Side-chain replacements in a nanobody against an MmcQ/YjbR family protein

A surface that mixes aromatic rings, charges and exposed backbone poses a difficult chemical problem. A binder must cover the nonpolar groups while giving the polar ones partners in place of the water they lose. The site considered here, on an MmcQ/YjbR family DNA-binding protein from Pseudomonadota, presented such a mixture, mostly on loops. Every structure and every statement about binding below came from computation, not experiment.

Target sequence: MNQKQFILSYVKRKYDTIPDHPFHYFPDYIALRHEDRETWFGLIMNVPRQTLKLSEGGNIDILDVKCRPEHIQDYLTTEGIVPAYHMNKAHWISILLDGSVSDALIENLIDASFELTL

Starting nanobody (VHH) sequence: EVQLVESGGGLVQPGGSLRLSCAASGFDFDNYLMSWVRQAPGKGLEWVATIFQDGVLKDYVDSVQGRFTISRDNAKKSLYLQMNSLRAEDTAVYYCARNLRVSRGGGVYFDKRGQGTLVTVSS

Co-folded model of the target and the binder:
Amino acid sequence: MNQKQFILSYVKRKYDTIPDHPFHYFPDYIALRHEDRETWFGLIMNVPRQTLKLSEGGNIDILDVKCRPEHIQDYLTTEGIVPAYHMNKAHWISILLDGSVSDALIENLIDASFELTL
Amino acid sequence: EVQLVESGGGLVQPGGSLRLSCAASGFDFDNYLMSWVRQAPGKGLEWVATIFQDGVLKDYVDSVQGRFTISRDNAKKSLYLQMNSLRAEDTAVYYCARNLRVSRGGGVYFDKRGQGTLVTVSS
């Protein structure tokens, strides 16, 4: 099971999240919403590696989550965590879903984002 | 508290242009994806365009692609819609919205919207 599928299973089990595809020209992008269906706590995207300043070609799955601003710089020192793709870089991060970030850390970041977006 | 105030609507001839504005207040504007939606007379809400938080990535419904441009100014807490080559079918009340969701059945939802601004395209 790749990390994208892991995340989808995790949020369904813990938060009863049903994947949402709100974009027309980006049909593969998935919004992770609270039960009220109004606010987002995460966004899964598939993007070209070059747009993230990665050296390899091809595309990569990422997860954007909200973070406390004071934690951002520490997270950015972690391999596989990069400045947020098209989100507010002062409050969000992008997590590469290529195995470089552990599943346990991804769960913690999702949970923190969920709490921050209540 | 959270407020979205649309402006810039009016009467315009087919082929004309209008620029809509949305002034946001009461929330952390640059932490939200923002959208325009519209409601033609006697019709339901239709999603028009969405812009990501950094103002770079944008998404449009096919009927406006190439004619409308969504933009934002995070410093001014403002969202814009430049509408060119207007057609009669663009006649609608236009709403600024945040955190847009489109359901599988095509329903359009969002957690907040403004009062709307009327655009009438008529010869």
């Amino acid at each position: 099971m790749n990390q994208k599928q892991f995340i989808l299973s995790y949020v369904k089990r813990k938060y009863d999240t049903i994947p949402d595809h709100p974009f027309h020209y980006f049909p593969d992008y998935i919004a992770l919403r609270h039960e009220d269906r109004e606010t987002w706590f995460g966004l899964i995207m598939n993007v070209p590696r070059q747009t993230l300043k990665l050296s390899e070609g091809g595309n990569i799955d990422i997860l954007d989550v909200k973070c406390r601003p004071e934690h951002i710089q520490d997270y950015l020192t972690t391999e596989g965590i990069v400045p947020a793709y098209h989100m507010n870089k002062a409050h969000w991060i992008s997590i590469l879903l290529d195995g470089s970030v552990s599943d346990a850390l991804i769960e913690n970041l999702i949970d923190a984002s969920f709490e921050l977006t209540l | 508290e959270v407020q979205l105030v649309e402006s810039g609507g009016g009467l315009v001839q087919p082929g004309g242009s209008l620029r809509l504005s949305c002034a946001a207040s009461g929330f952390d504007f640059d932490n939200y994806l923002m959208s325009w939606v519209r409601q033609a007379p006697g019709k339901g809400l239709e999603w028009v365009a969405t812009i990501f938080q950094d103002g770079v990535l944008k998404d449009y419904v096919d009927s406006v692609q190439g004619r409308f441009t969504i933009s934002r100014d995070n410093a001014k807490k403002s969202l814009y819609l430049q509408m060119n080559s207007l057609r009669a079918e663009d006649t609608a009340v236009y709403y600024c919205a945040r955190n847009l969701r489109v359901s599988r059945g095509g329903g359009v939802y969002f957690d907040k919207r403004g009062q709307g601004t009327l655009v009438t395209v008529s010869s």

Residues were numbered sequentially along each chain, not by an antibody scheme. Each design was made from the parent sequence, meaning the best one up to that point, and compared with it.

Gln53His, in the binder's CDR2 loop, was predicted to diminish binding greatly. Gln53 had formed a backbone-to-backbone hydrogen bond with target His86, rested against Met87 and Trp92, and hydrogen-bonded to the backbone of Asn88. The histidine design could not be placed reliably on the target, so its contacts were unknown. A rigid ring may have been unable to follow the path of the flexible glutamine.

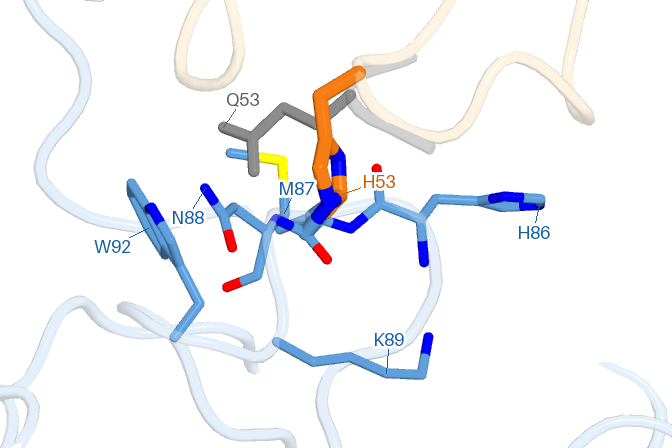
Gln53His beside target His86, Met87, Asn88 and Trp92, with the old side chain gray, the new one orange and target residues blue. These views use one predicted model apiece and draw its polar contacts as dashes; the description keeps to bonds found in a majority of the models.

Asp30Glu + Asp54Glu also sharply diminished predicted binding. In the parent, Asp30 of CDR1 only grazed target Asn88, whereas Asp54 of CDR2 lay against target His86 and held it by both backbone and side-chain hydrogen bonding. No dependable complex emerged. Both replacements preserved charge, which suggested that added length was the difficulty, although this pair could not show at which position.

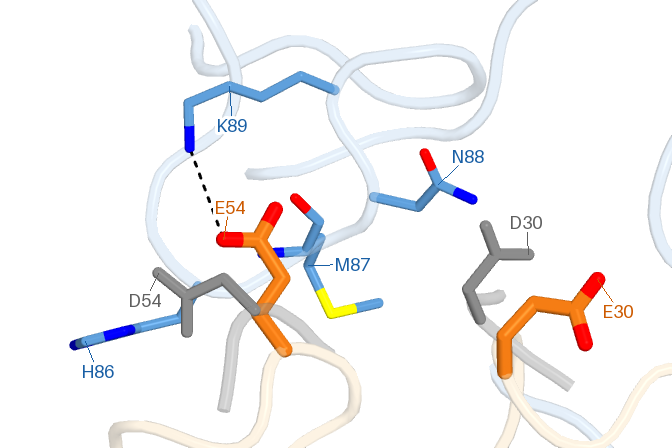
Asp30Glu + Asp54Glu with target His86, Met87, Asn88 and Lys89.

Gln53Gly was predicted to diminish binding severely, and its position on the target was uncertain. Glycine removed the side chain that had met target Met87, Trp92 and the Asn88 backbone. It may also have loosened the stretch of CDR2 backbone that paired with target His86.

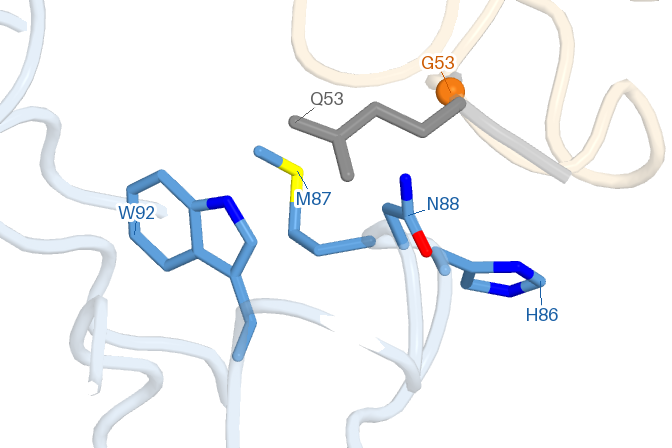
Gln53Gly with target His86, Met87, Asn88 and Trp92.

With Phe52Trp + Arg101Glu, predicted binding was greatly diminished. Phe52 of CDR2 had nestled among target Phe23, Tyr29, Leu43 and His86. Arg101 of CDR3 had touched target Asp20 and Arg33, with its positive charge close to those of Arg33 and Arg37. The new design gave no trustworthy structure. Tryptophan may have crowded the largely nonpolar cluster, but its effect could not be separated from that of the charge reversal.

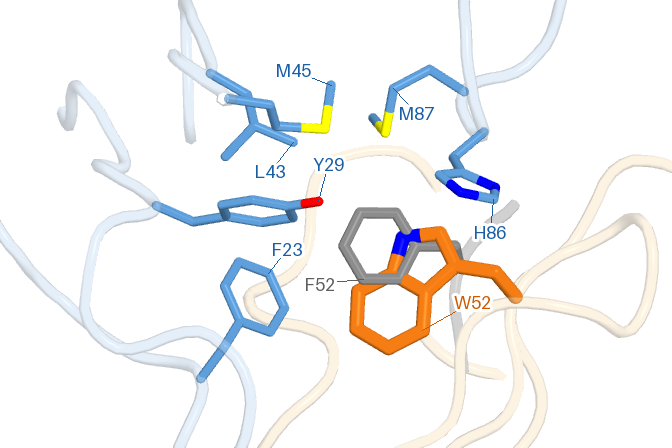
Phe52Trp among target Phe23, Tyr29, Leu43 and His86.

Asp54Glu alone was predicted to diminish binding greatly, again without a reliable complex. This replacement was therefore sufficient for a loss like that of the earlier pair. One extra methylene group probably carried the carboxylate beyond the position where it could bond to target His86 while the backbones stayed paired.

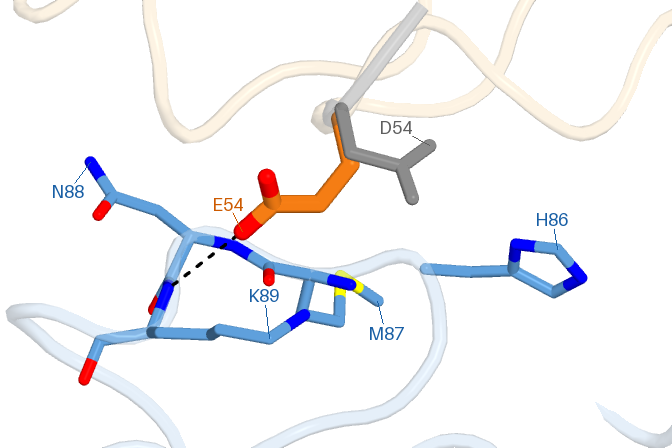
Asp54Glu beside target His86, Met87, Asn88 and Lys89.

Asn31Asp + Asn99Gln was predicted to boost binding greatly, and this design became the parent sequence. In CDR1, Asn31 had hydrogen-bonded to target Asn88 and Trp92 and leaned against His91. Asp31 kept these contacts and added a salt bridge to target Lys66 and a hydrogen bond to His91, supplying a complementary charge with almost no change of shape. In CDR3, Asn99 had only brushed target Arg33, Glu38, Thr39 and Trp40, but the longer Gln99 lay against Trp40 and hydrogen-bonded to its backbone. Either replacement, or both, could have produced the gain.

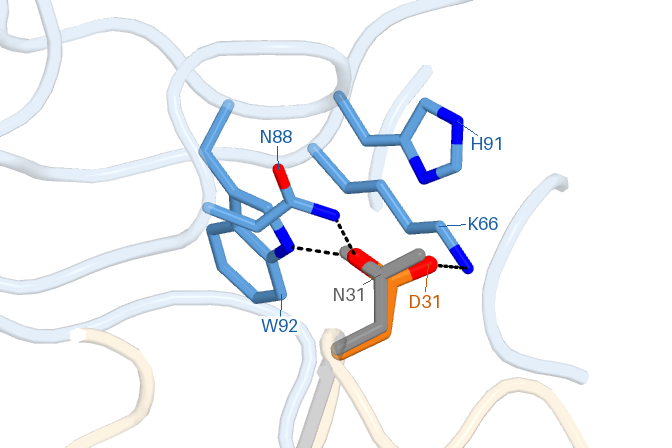
Asn31Asp with target Lys66, Asn88, His91 and Trp92.

Gln99Asp strongly diminished predicted binding relative to the new parent. The contacts with target Trp40 disappeared, and Asp99 found no lasting partner. Elsewhere, binder Phe52 left target Tyr29, while binder Asp54 exchanged its bond to the His86 side chain for one to the backbone and gained a salt bridge to target Lys89. Aspartate was probably too short to reach Trp40, and its charge may have been unwelcome near target Glu38.

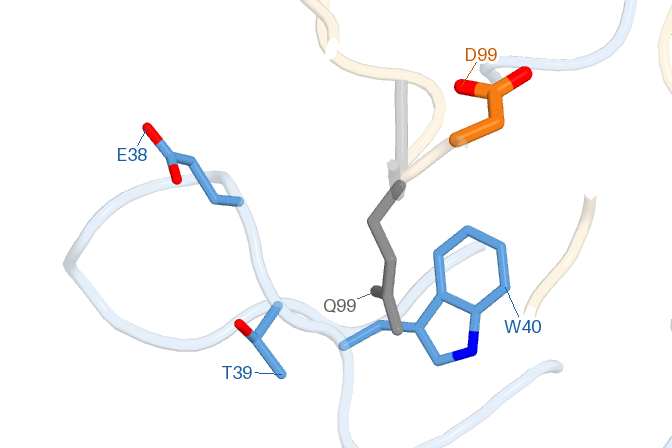
Gln99Asp near target Glu38, Thr39 and Trp40.

The CDR2 pair Asp54Gln + Val56Thr was predicted to diminish binding severely. Both original residues had rested against target His86, and the altered binder had no well-defined placement. Glutamine lengthened position 54 and removed its charge, while threonine put a hydroxyl where valine had offered a methyl group. The result agreed with a need for aspartate at 54, but gave no separate verdict on position 56.

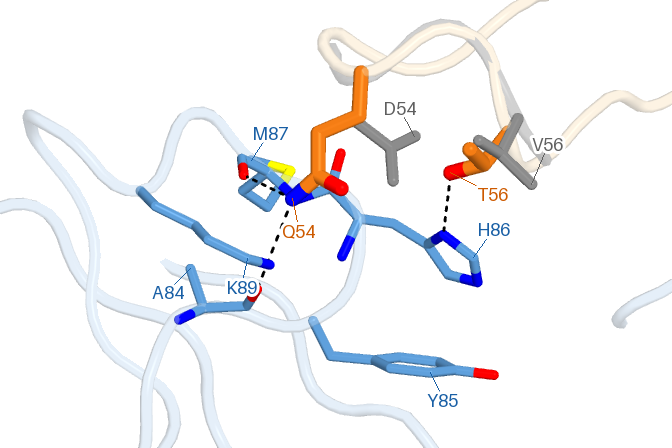
Asp54Gln + Val56Thr with target Ala84, Tyr85, His86, Met87 and Lys89.

For Asp30Arg + Asp59Gly, the prediction was greatly diminished binding. Asp30 had been peripheral, but Asp59 of CDR2 had lain along the target loop from Phe23 to Phe26, hydrogen-bonding to the backbone of His24 and Tyr25. A carboxylate is well suited to accepting bonds from backbone amides, and glycine has no side chain to do so. That loss was a plausible cause, although without a reliable structure or a single replacement, Arg30 could not be excluded.

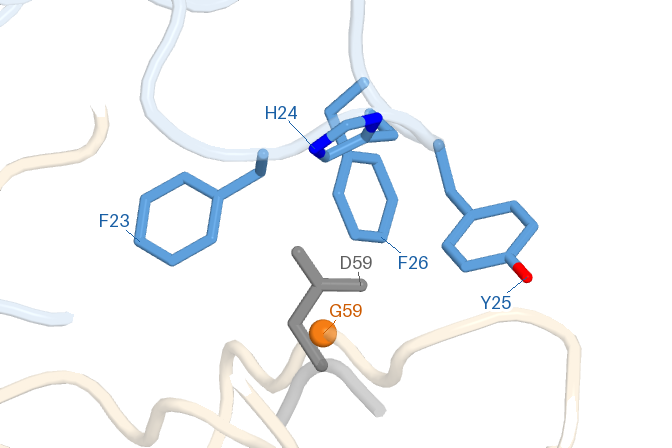
Asp59Gly beside target Phe23, His24, Tyr25 and Phe26.

Asp59Phe + Arg101Glu was predicted to diminish binding by a wide margin, and the binder sat differently on the target. Phe59 touched target Pro22, Phe23 and Trp40 but lacked the hydrogen bonds to the His24 and Tyr25 backbone. Glu101 left target Asp20 and Arg33 to contact Thr39 and form a salt bridge with Lys66. These contacts were chemically reasonable, yet apparently did not make up for the arrangement they displaced.

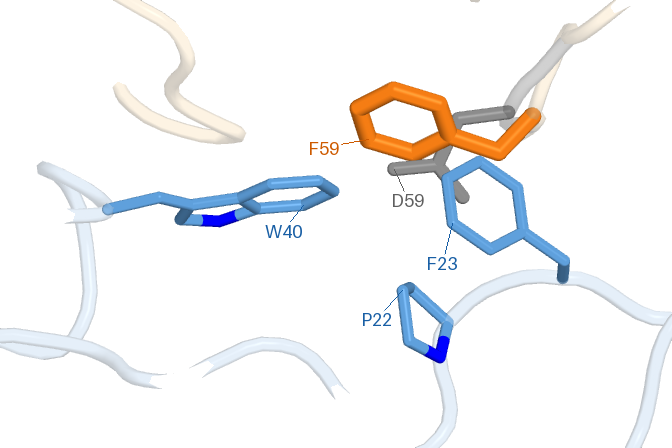
Asp59Phe with target Pro22, Phe23 and Trp40, the old binder superimposed on the new pose.

Asp111Tyr, in CDR3, was predicted to boost binding and was carried into the parent sequence. Asp111 had scarcely reached target Glu38 and Thr39. Tyr111 lay against target Arg37 and Glu38 and hydrogen-bonded to the backbone of Asp36. Binder Tyr32 also gained contact with target Thr39, and binder Arg98 formed a salt bridge with Glu38. Tyrosine probably suited this mostly acidic loop because it removed a negative charge while providing reach, a broad ring and a hydroxyl group.

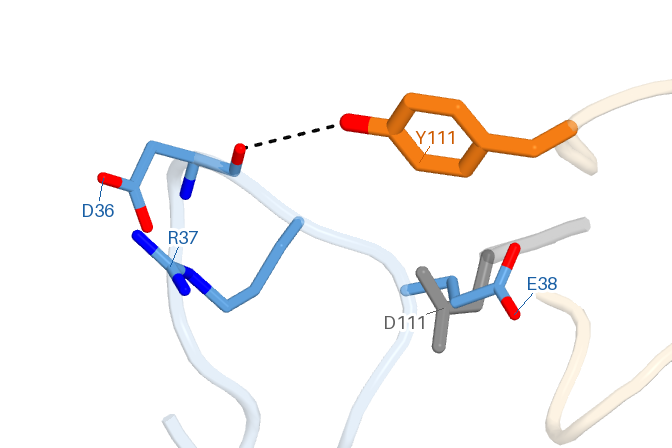
Asp111Tyr with target Asp36, Arg37 and Glu38, the old binder superimposed on the new pose.

Asp54Thr greatly diminished predicted binding. Thr54 touched target His86 and Met87, but the hydrogen bonds to His86 were gone, including the one between the backbones. Since this short, branched residue and the longer glutamate had both fared poorly, the position appeared to depend on the particular geometry of aspartate.

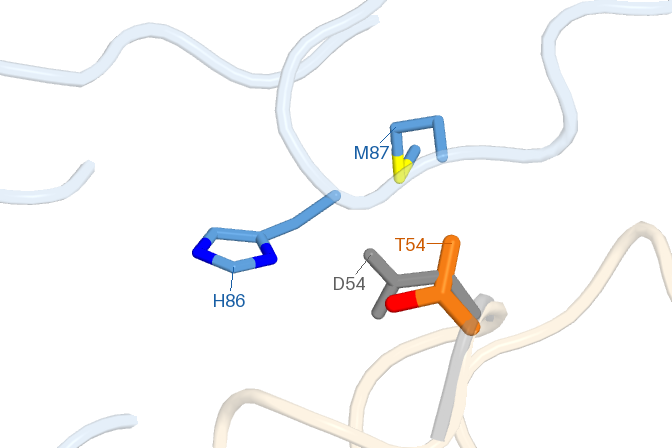
Asp54Thr beside target His86 and Met87.

Asp59Ile was likewise predicted to diminish binding sharply. Ile59 contacted target Phe23, Tyr25 and Phe26, but its hydrocarbon side chain could not hydrogen-bond to the loop backbone. The binder's framework residue Asp62 also lost its hold on target His24, and Phe52 lost contact with target Leu43. New contacts, including binder Trp47 with target Tyr25 and binder Thr50 with target Phe23, did not compensate. Despite its aromatic side chains, this loop seemed to require a polar partner for its backbone.

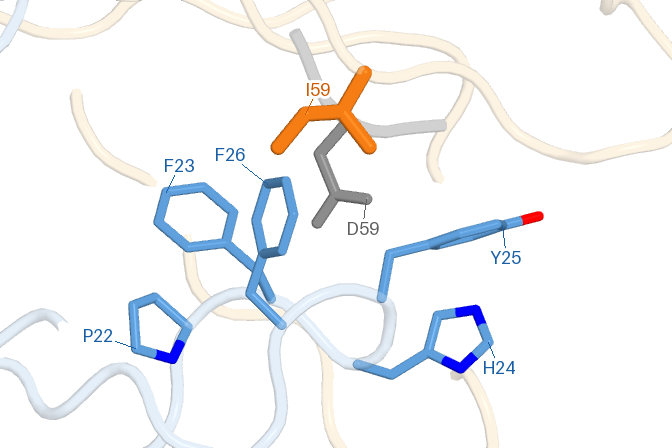
Asp59Ile along the target loop from Pro22 to Phe26.

Arg101Trp + Tyr111Ser was predicted to diminish binding. Trp101 removed the positive charge near target Arg33, lay against Asp20, Arg33 and Arg37, and hydrogen-bonded to Asp20. Ser111 touched and hydrogen-bonded to target Glu38 but no longer reached Asp36 or Arg37. The contacts of binder Tyr32 and Arg98 that had arrived with Tyr111 also vanished. Losing tyrosine may have outweighed any benefit from tryptophan, but neither replacement was tested alone.

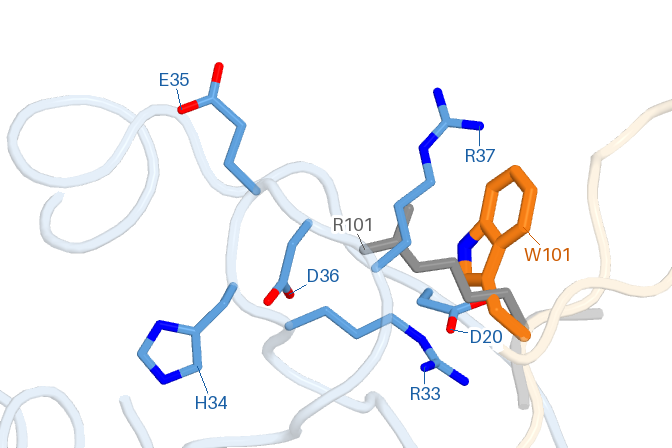
Arg101Trp with target Asp20 and the stretch from Arg33 to Arg37.

Predicted binding was also diminished by Gln53Ala + Tyr111Ser. Ala53 kept the backbone bond to target His86 and the contact with Met87, but gave up Trp92 and the Asn88 backbone. Ser111 offered only a hydrogen bond to target Glu38. Binder Asp31, Tyr32 and Phe52 lost contacts with target Trp92, Thr39 and Leu43, respectively, although binder Arg101 gained a salt bridge to Asp20. The loss could not be apportioned between the replacements. That alanine preserved the backbone pairing fitted the idea that glycine had been too flexible, though the two were tried in different parents.

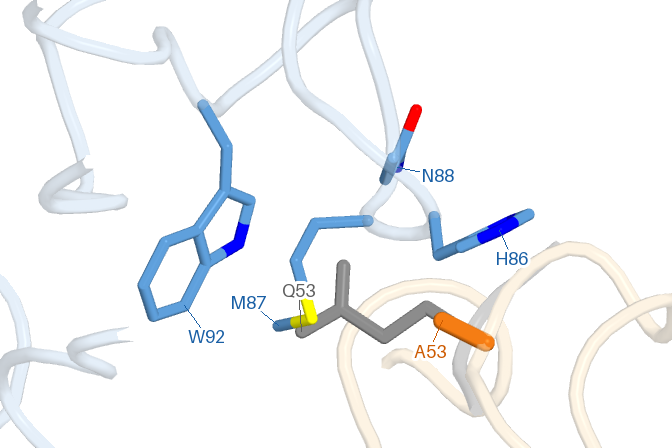
Gln53Ala with target His86, Met87, Asn88 and Trp92.

Asp31Glu + Arg101His was predicted to diminish binding. Glu31 retained the salt bridge to target Lys66 and the hydrogen bonds to Asn88, His91 and Trp92, while His101 only skimmed target Arg33, against which arginine had rested. Farther away, binder Tyr111 lost its bond to the target Asp36 backbone, and target Glu38 lost its close fit with binder Arg98 and its salt bridge with framework Arg113. The local contacts did not clearly explain these shifts or identify the replacement responsible.

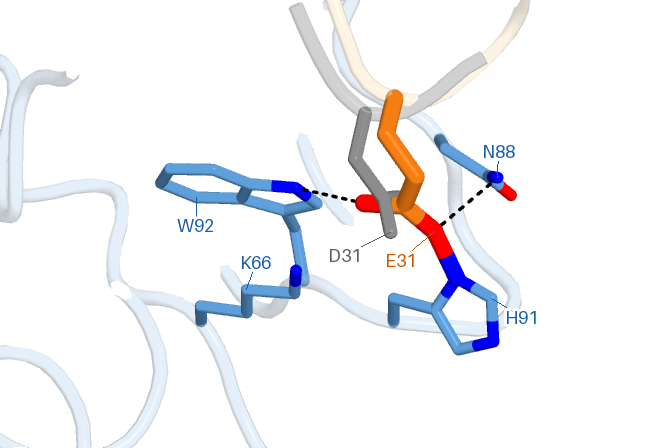
Asp31Glu with target Lys66, Asn88, His91 and Trp92.

The highest-ranked design of the series was thus Asn31Asp + Asn99Gln + Asp111Tyr. Its interface was modelled with confidence, and it was predicted to bind far better than the starting nanobody.

Final sequence: EVQLVESGGGLVQPGGSLRLSCAASGFDFDDYLMSWVRQAPGKGLEWVATIFQDGVLKDYVDSVQGRFTISRDNAKKSLYLQMNSLRAEDTAVYYCARQLRVSRGGGVYFYKRGQGTLVTVSS

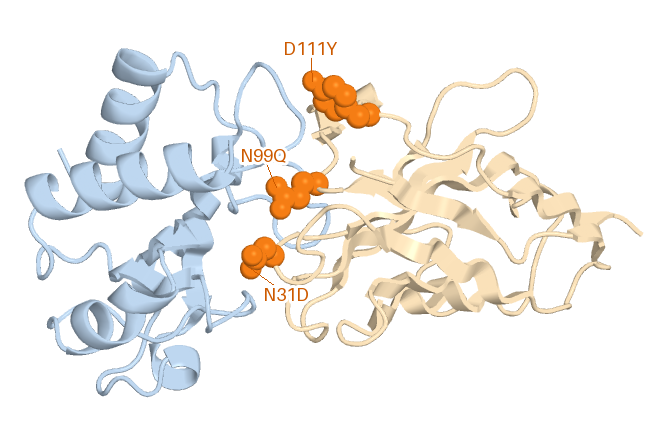
The whole final complex, with the target pale blue, the binder pale orange and the side chains that differ from the start as orange spheres.

Against this target, the predictions favored a closely fitted CDR2. Gln53 and Asp54 engaged the target loop from His86 to Asn88, Asp59 bonded to the backbone of target His24 and Tyr25, and Phe52 occupied the nonpolar cluster around target Phe23 and Leu43. Around that core they favored, as a pair, a short acid at binder position 31 facing target Lys66 and a neutral amide at 99 long enough to reach target Trp40. They also favored tyrosine at 111, against target Asp36 to Glu38. The clearest things to avoid were histidine or glycine at 53, a longer or branched residue at 54, a hydrocarbon in place of the carboxylate at 59, and a short acid at 99. In these models, matching charge or adding nonpolar contact was not enough unless the hydrogen bonds to the target's loops were preserved.